Biochemist: A lone tryptophan sits at the edge of a helical, largely hydrophobic site on our target, the protein export ATPase SecA2 of Staphylococcus aureus.

The target sequence is: MLSSIFIKNLSFQFNKDVACVNFKDKQAVVTFLLEQFEKQVALNRKNMQSAYYYNIFVQKVFLKAIDSCWLEQVDYLQQLKASVNQRQNGQRNAIFEYHRVALDSFEVMTRNIKKRMVKNICQSMITFDKEGMPVIHFP

The starting minibinder, 66 residues long, is: MSREERRAAYDELLSSIIRSIENDDADGLMKALIALLALAASGDDGEEAIEVFLRIYEALKRKRRR

A model of the two together, with the target as the first chain:
């Protein structure tokens, strides 16, 4: 799970440093990936010449990632509910299955939020409008 | 890491994240995200992570008018 999050979002620096990692040791891999993410964060901070704009950027990245995944979750739950209502089996079994599947889907949502946050940190671009305010372009 | 240690770690992270949002501390937010990703690597997030993200969402919406 964690490695797929980082591999997708860190690919542009990944090749140079990966040759030094002992992939037999899961903890070493996790440490390496977190270090690569920290390096990307430091580059973003450096390239953002204002602490004020950086704070706006980070908070909007968090909000966008959570908001997007929440909308997808609500839509999924509505589709799942419709699907359960169409089944022939006793209503108790259908309702129990809906709750189990719904709970599992919230765990998927939290993983997707983390993936989206990493992606948005690594791949968003900032431009400035006519009034000088930052405009964030999410990937 | 024990179940109770994981819960305490999530509680500490949540407090740190809320404080960072309120104080416009982007460095604190990013540090907390890195810690959250490290917690995810040690086990499933479970119910605690759902609560953490919903509380973050509410704090950000409250700070920024929508």
């Amino acid at each position: 799970m964690l490695s797929s999050i980082f591999i997708k979002n860190l690919s542009f620096q990944f090749n140079k440093d990966v040759a030094c990692v002992n992939f037999k040791d899961k903890q070493a891999v996790v440490t390496f990936l977190l270090e690569q993410f920290e390096k990307q964060v430091a580059l973003n901070r450096k390239n953002m010449q204002s602490a004020y704009y950086y704070n706006i950027f980070v908070q909007k990245v968090f909000l966008k990632a959570i908001d997007s995944c929440w909308l997808e979750q609500v839509d999924y739950l509505q589709q799942l509910k419709a699907s359960v209502n169409q089944r022939q089996n006793g209503q108790r079994n259908a309702i129990f299955e809906y709750h189990r599947v719904a709970l599992d889907s919230f765990e998927v949502m939290t993983r997707n939020i983390k993936k989206r946050m990493v992606k948005n940190i690594c791949q968003s671009m900032i431009t400035f409008d006519k009034e000088g305010m930052p405009v964030i372009h999410f990937p | 890491m024990s179940r109770e240690e994981r819960r305490a770690a999530y509680d500490e992270l949540l407090s740190s994240i809320i404080r960072s949002i309120e104080n416009d501390d982007a460095d604190g937010l990013m540090k907390a995200l890195i810690a959250l990703l490290a917690l995810a690597a040690s086990g499933d997030d479970g119910e605690e992570a759902i609560e953490v993200f919903l509380r973050i969402y509410e704090a950000l919406k409250r700070k920024r008018r929508r």

How do they meet?

Structural biologist: Every structure and every verdict on binding here comes from computation, not measurement. Binder helices 2 and 3 lay nonpolar side chains across target F37, V58, F62, I66, W70 and M117, with polar contacts to target R45, Q59, D67 and K114 around them. Each mutant is made from the best design so far, the template.

Biochemist: What happens with D27N and Y57V?

Structural biologist: Predicted binding is greatly reduced. Binder D27, in helix 2, forms a salt bridge with target R45, while Y57, in helix 3, lies against target L63 and I66 and hydrogen-bonds to D67. Asparagine lacks the charge, and valine lacks both the reach and the hydroxyl. Either loss could matter, but the mutant cannot be placed reliably, so its contacts are unknown.

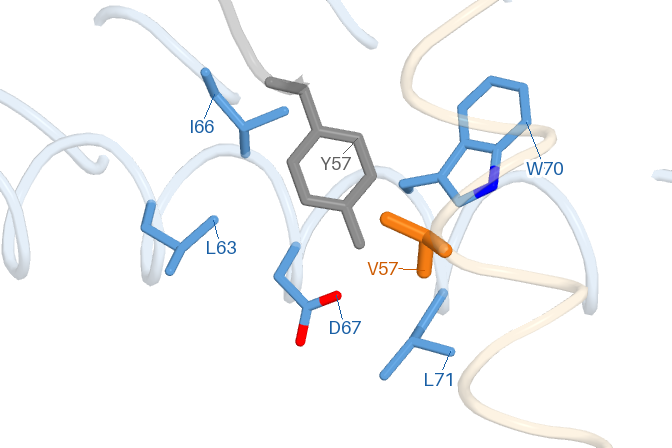
Y57V laid onto the template's pose near target L63, I66 and D67, with the old side chain gray, the new one orange and target residues blue. In every panel, a dashed line is a polar contact in that particular model; some don't hold up in repeat predictions, and the text doesn't count them.

Biochemist: And A26Y with D45W?

Structural biologist: That pair comes out far behind in the prediction. Binder A26 begins helix 2, tucked against target Y54, N55 and V58, and the loop residue D45 pairs with target K114. No dependable arrangement emerges for the mutant. I suspect tyrosine crowds a small space, while tryptophan gives up a charge pair.

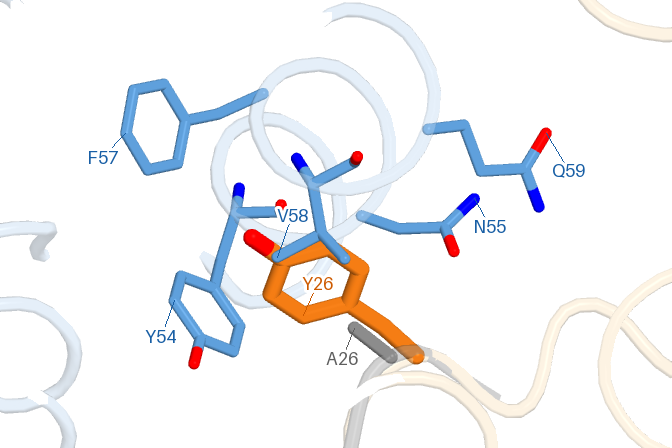
A26Y overlaid on the template's pose beside target Y54, N55 and V58.

Biochemist: What about L54R and L60V, both in helix 3?

Structural biologist: They are expected to hurt badly. Binder L54 rests on target W70, and binder L60 on target Q59, F62 and L63. The mutant's placement is uncertain, but arginine brings charge to a nonpolar contact, and valine is shorter than leucine and less suited to a helix.

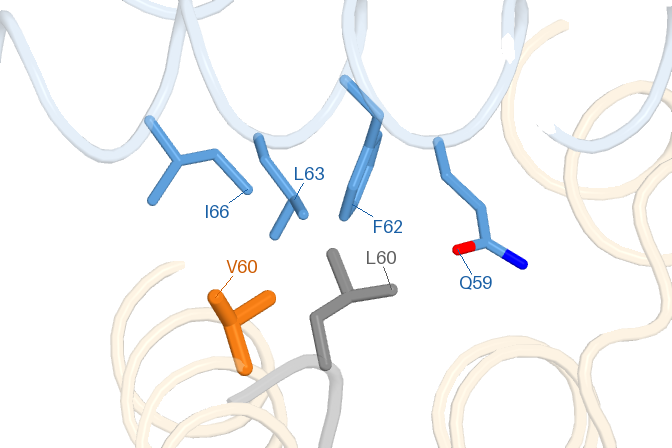
L60V with target Q59, F62, L63 and I66.

Biochemist: How do A26I and L60A fare?

Structural biologist: They are computed to be strongly unfavorable, with no trustworthy complex to inspect. Branched isoleucine may not fit where alanine meets target Y54 and N55, and alanine at binder position 60 would remove most of the side chain covering target F62 and L63.

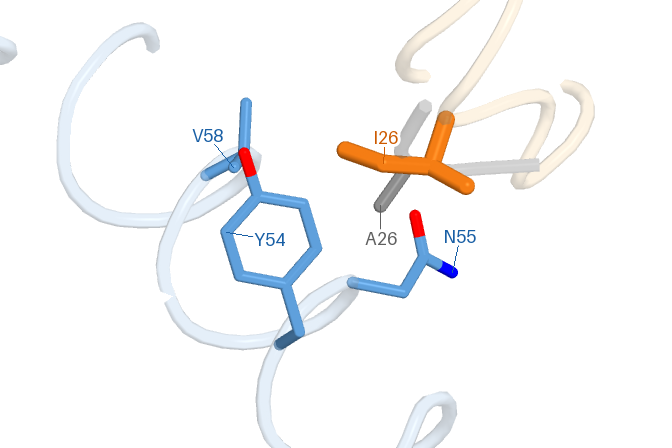
A26I next to target Y54, N55 and V58.

Biochemist: Suppose the mutations are L37E, I56W and K63Q.

Structural biologist: Predicted binding falls steeply. Binder L37, in helix 2, sits among target L2, F6, F37, K114 and V118. In helix 3, I56 touches target I66, and K63 touches target Q59. The new contacts are unresolved, though burying glutamate in mostly oily surroundings could be costly, as could tryptophan's bulk.

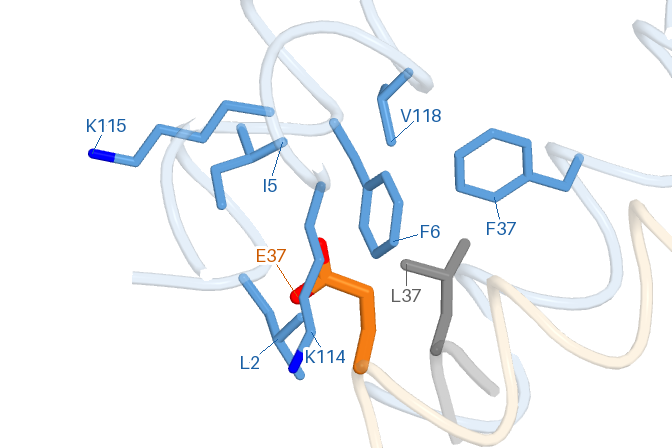
L37E among target F6, F37, K114 and V118.

Biochemist: What do D25G, D27Q and A38I do?

Structural biologist: They leave the mutant far behind in the prediction, without a settled position on the target. Binder D25, in a loop, only grazes target N55, as A38 in helix 2 does target L34. The clearest casualty would be the salt bridge from binder D27 to target R45, but glycine might also loosen the loop.

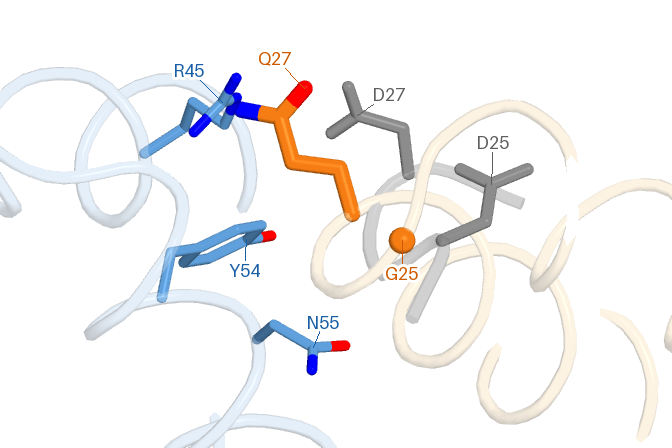
D27Q and D25G laid onto the template's pose near target R45, Y54 and N55.

Biochemist: And D27Q together with L60V?

Structural biologist: This is expected to hurt severely. The mutant has no reliable docking geometry, but it presumably weakens both the attraction to target R45 and the packing on target F62 and L63. Neither mutation appears alone, so I cannot divide the blame.

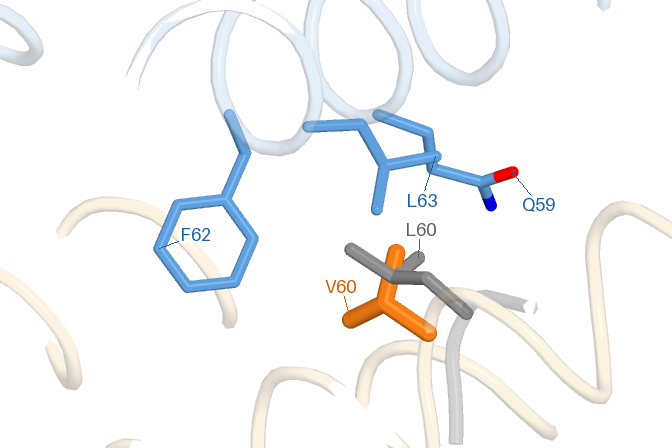
L60V facing target Q59, F62 and L63.

Biochemist: What about L33W and I34F in helix 2?

Structural biologist: Predicted binding is greatly improved, and this mutant becomes the template. Binder L33 touches target F37, F62 and M117; tryptophan keeps the latter two and trades F37 for K114. At binder position 34, phenylalanine retains target F37 and E38 and adds V41. Nearby, binder L37 gains target L34 but leaves F6 and V118, and binder M30 leaves target I121. The larger side chains may fill this hydrophobic surface better, though the credit belongs to the pair.

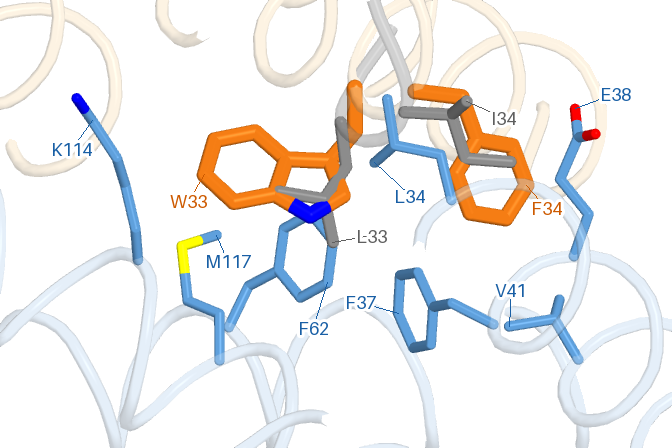
L33W and I34F with target F37, V41, F62, K114 and M117.

Biochemist: On that template, how do Y57R and R64L compare?

Structural biologist: They come out far behind in the prediction. Arginine at binder position 57 makes a salt bridge to target D67 and still touches I66, but loses tyrosine's packing on target L63 and W70. Farther along helix 3, R64L gives up a hydrogen bond to target Q59, and helix 2 contacts shift too. The new charge pair apparently cannot repay those losses.

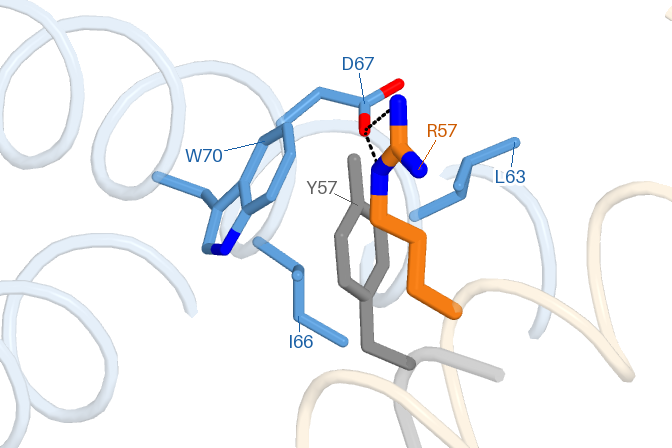
Y57R beside target L63, I66, D67 and W70.

Biochemist: What of M30I, L60M and K63T?

Structural biologist: The set is computed to be highly unfavorable, and no credible binding mode appears. Binder M30, in helix 2, covers target V41, V58 and F62, and binder L60 also meets F62, whereas binder K63 hardly reaches target Q59. Both core replacements remain hydrophobic, so I infer that shape matters here as well.

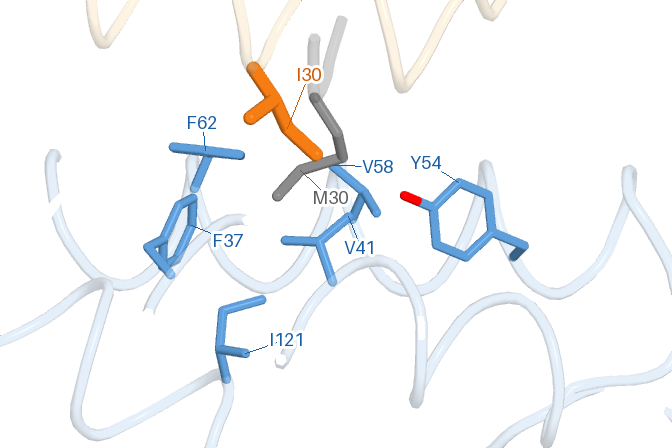
M30I among target V41, V58, F62 and I121.

Biochemist: And K31R, A41E and E47R?

Structural biologist: Predicted binding is reduced. Binder position 31 has no consistent partner either way. At the end of helix 2, A41E loses target V30 and only brushes K114, while E47R in helix 3 nearly lets go of target L103. Binder F34 also loses target V41, and binder L37 loses target L34 and F37. That thinner packing may explain the decline.

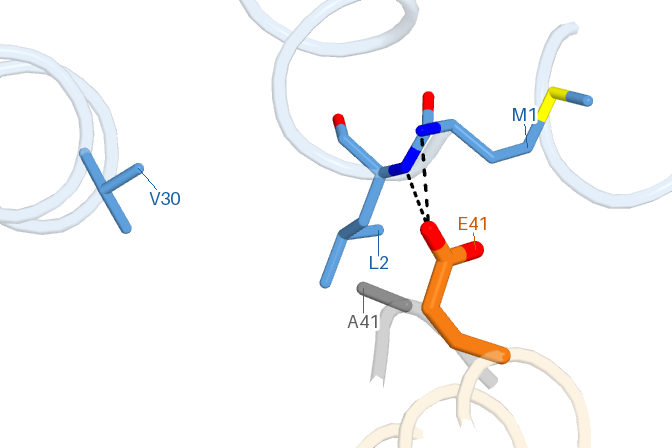
A41E near target M1, L2 and V30.

Biochemist: How about I21E, Y57R and R66I?

Structural biologist: Together they are expected to hurt a great deal. Binder I21, in helix 1, hydrogen-bonds to target Q59 through its backbone, and the terminal R66 has no stable contact. With the mutant's placement unclear, I can only suggest that losing the tyrosine ring costs packing, and that glutamate may disturb the binder's own fold.

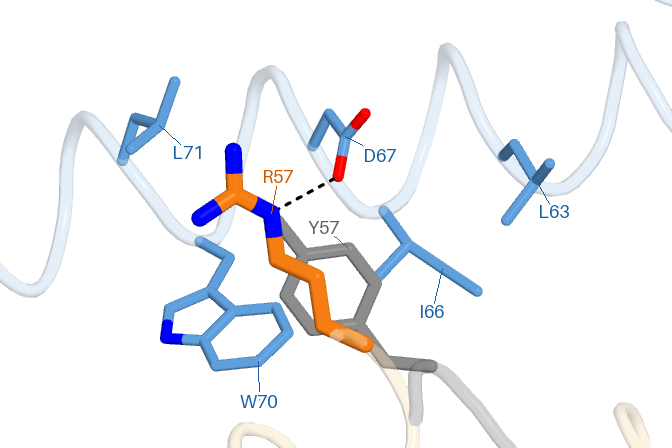
Y57R with target L63, I66, D67, W70 and L71.

Biochemist: What happens with just E47R and R64L?

Structural biologist: The mutant comes out behind in the prediction. Binder R47 keeps target L103 and gains a salt bridge to target E107. Binder L64 lies against target Q59, K60 and L63, without arginine's hydrogen bond to Q59. With one polar contact gained and another lost, the contacts do not readily explain the result.

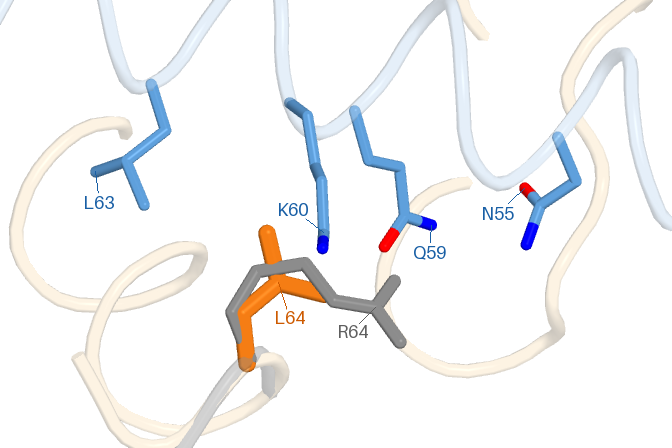
R64L alongside target Q59, K60 and L63.

Biochemist: And W33M, F34M and A41E?

Structural biologist: These are expected to help, and all three enter the template. Binder M33 holds target F62 and M117 but releases K114, and binder M34 keeps only target F37. Binder E41, no longer on target V30, takes over the salt bridge to K114 from binder D45. Binder M30 regains target I121, although binder L37 loses target L34 and F37, and binder D44 nears the like-charged target E107. Perhaps flexible methionine leaves K114 freer to meet the glutamate than tryptophan does, but no single mutation is isolated.

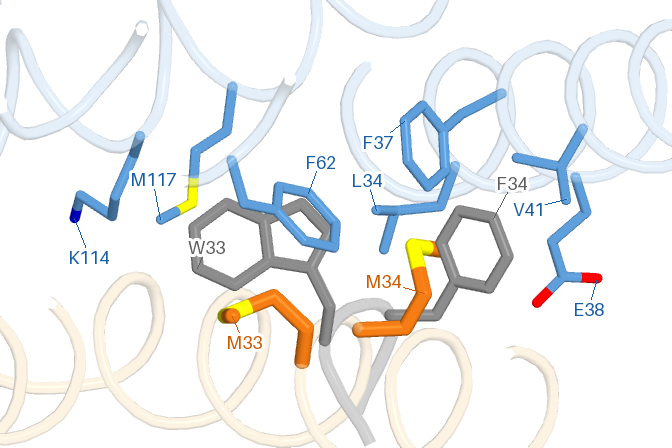
W33M and F34M with target F37, F62, K114 and M117.

Biochemist: From there, what do M34F, I50V and R64L do?

Structural biologist: Predicted binding is essentially unchanged, so the template stays. Binder F34 reaches beyond target F37 to F62, V118 and I121. In helix 3, V50 keeps target F106 and adds W70 and M109, while L64 keeps its packing but loses the hydrogen bond to target Q59. Binder F53, I56 and Y57 lose target M117, I66 and W70, respectively, so gains and losses may cancel.

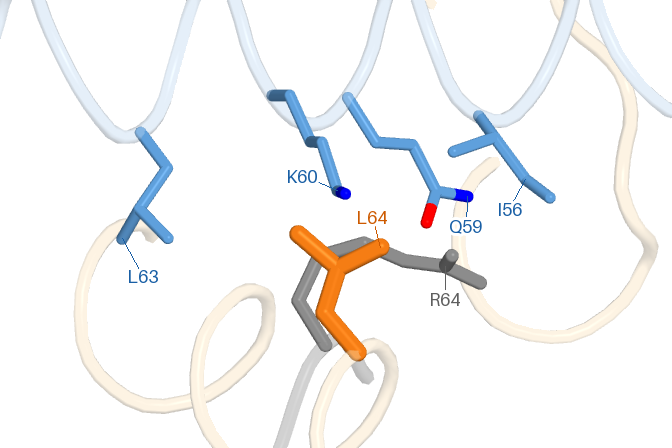
R64L near target I56, Q59, K60 and L63.

Biochemist: And M34F with I50V, leaving binder R64 in place?

Structural biologist: That comes out about level with the template in the prediction and is not kept. Binder F34 adds target F62 and V118, and binder V50 adds target W70, but binder F53 and I56 again lose target M117 and I66. Since the result is similar with or without R64L, that arginine's hydrogen bond seems to matter little here.

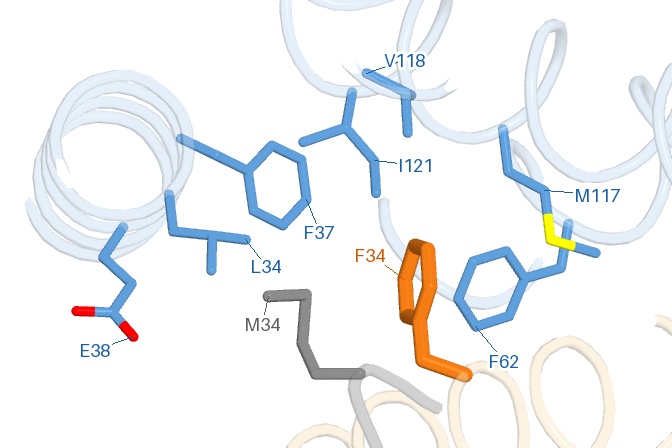
M34F among target F37, F62, V118 and I121.

Biochemist: Which design is best overall?

Structural biologist: The one carrying L33M, I34M and A41E relative to the start, over which its predicted binding is greatly improved. Its interface is modelled with confidence.

Its sequence is: MSREERRAAYDELLSSIIRSIENDDADGLMKAMMALLALAESGDDGEEAIEVFLRIYEALKRKRRR

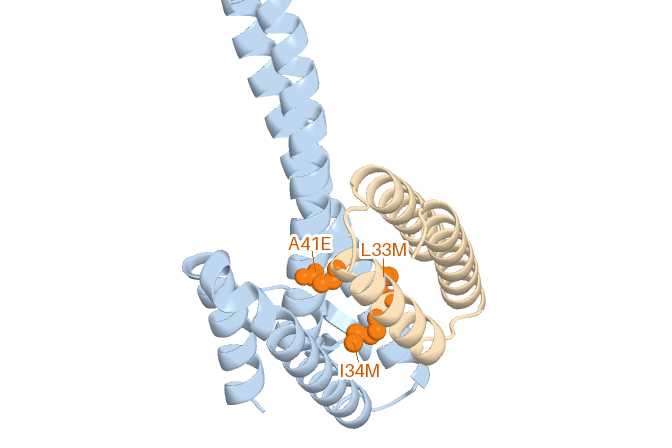
The whole final complex, with the target pale blue, the binder pale orange and the side chains that differ from the start as orange spheres.

Biochemist: So what does this target want from a binder?

Structural biologist: The predictions favor a broad hydrophobic face on two helices. On binder helix 2, that means M30 and M33 around target F62, methionine or phenylalanine at position 34 against target F37, and nonpolar L37 by target M117. On helix 3, it means F53 against target I113 and M117, L54 on target W70, L60 on target F62 and L63, and Y57 supplying both a ring and a hydrogen bond to target D67. At the rim, acidic binder residues suit the target's positive charges: D27 for R45, and E41 or D45 for K114.

The predictions disfavor mutants that put bulk at binder position 26, neutralize 27, add charge at 37 or 54, or replace M30, Y57 or L60. Those mutations all come in combinations, so each warning is an inference. An added salt bridge or contact does not guarantee better predicted binding, so judge it alongside whatever is lost elsewhere.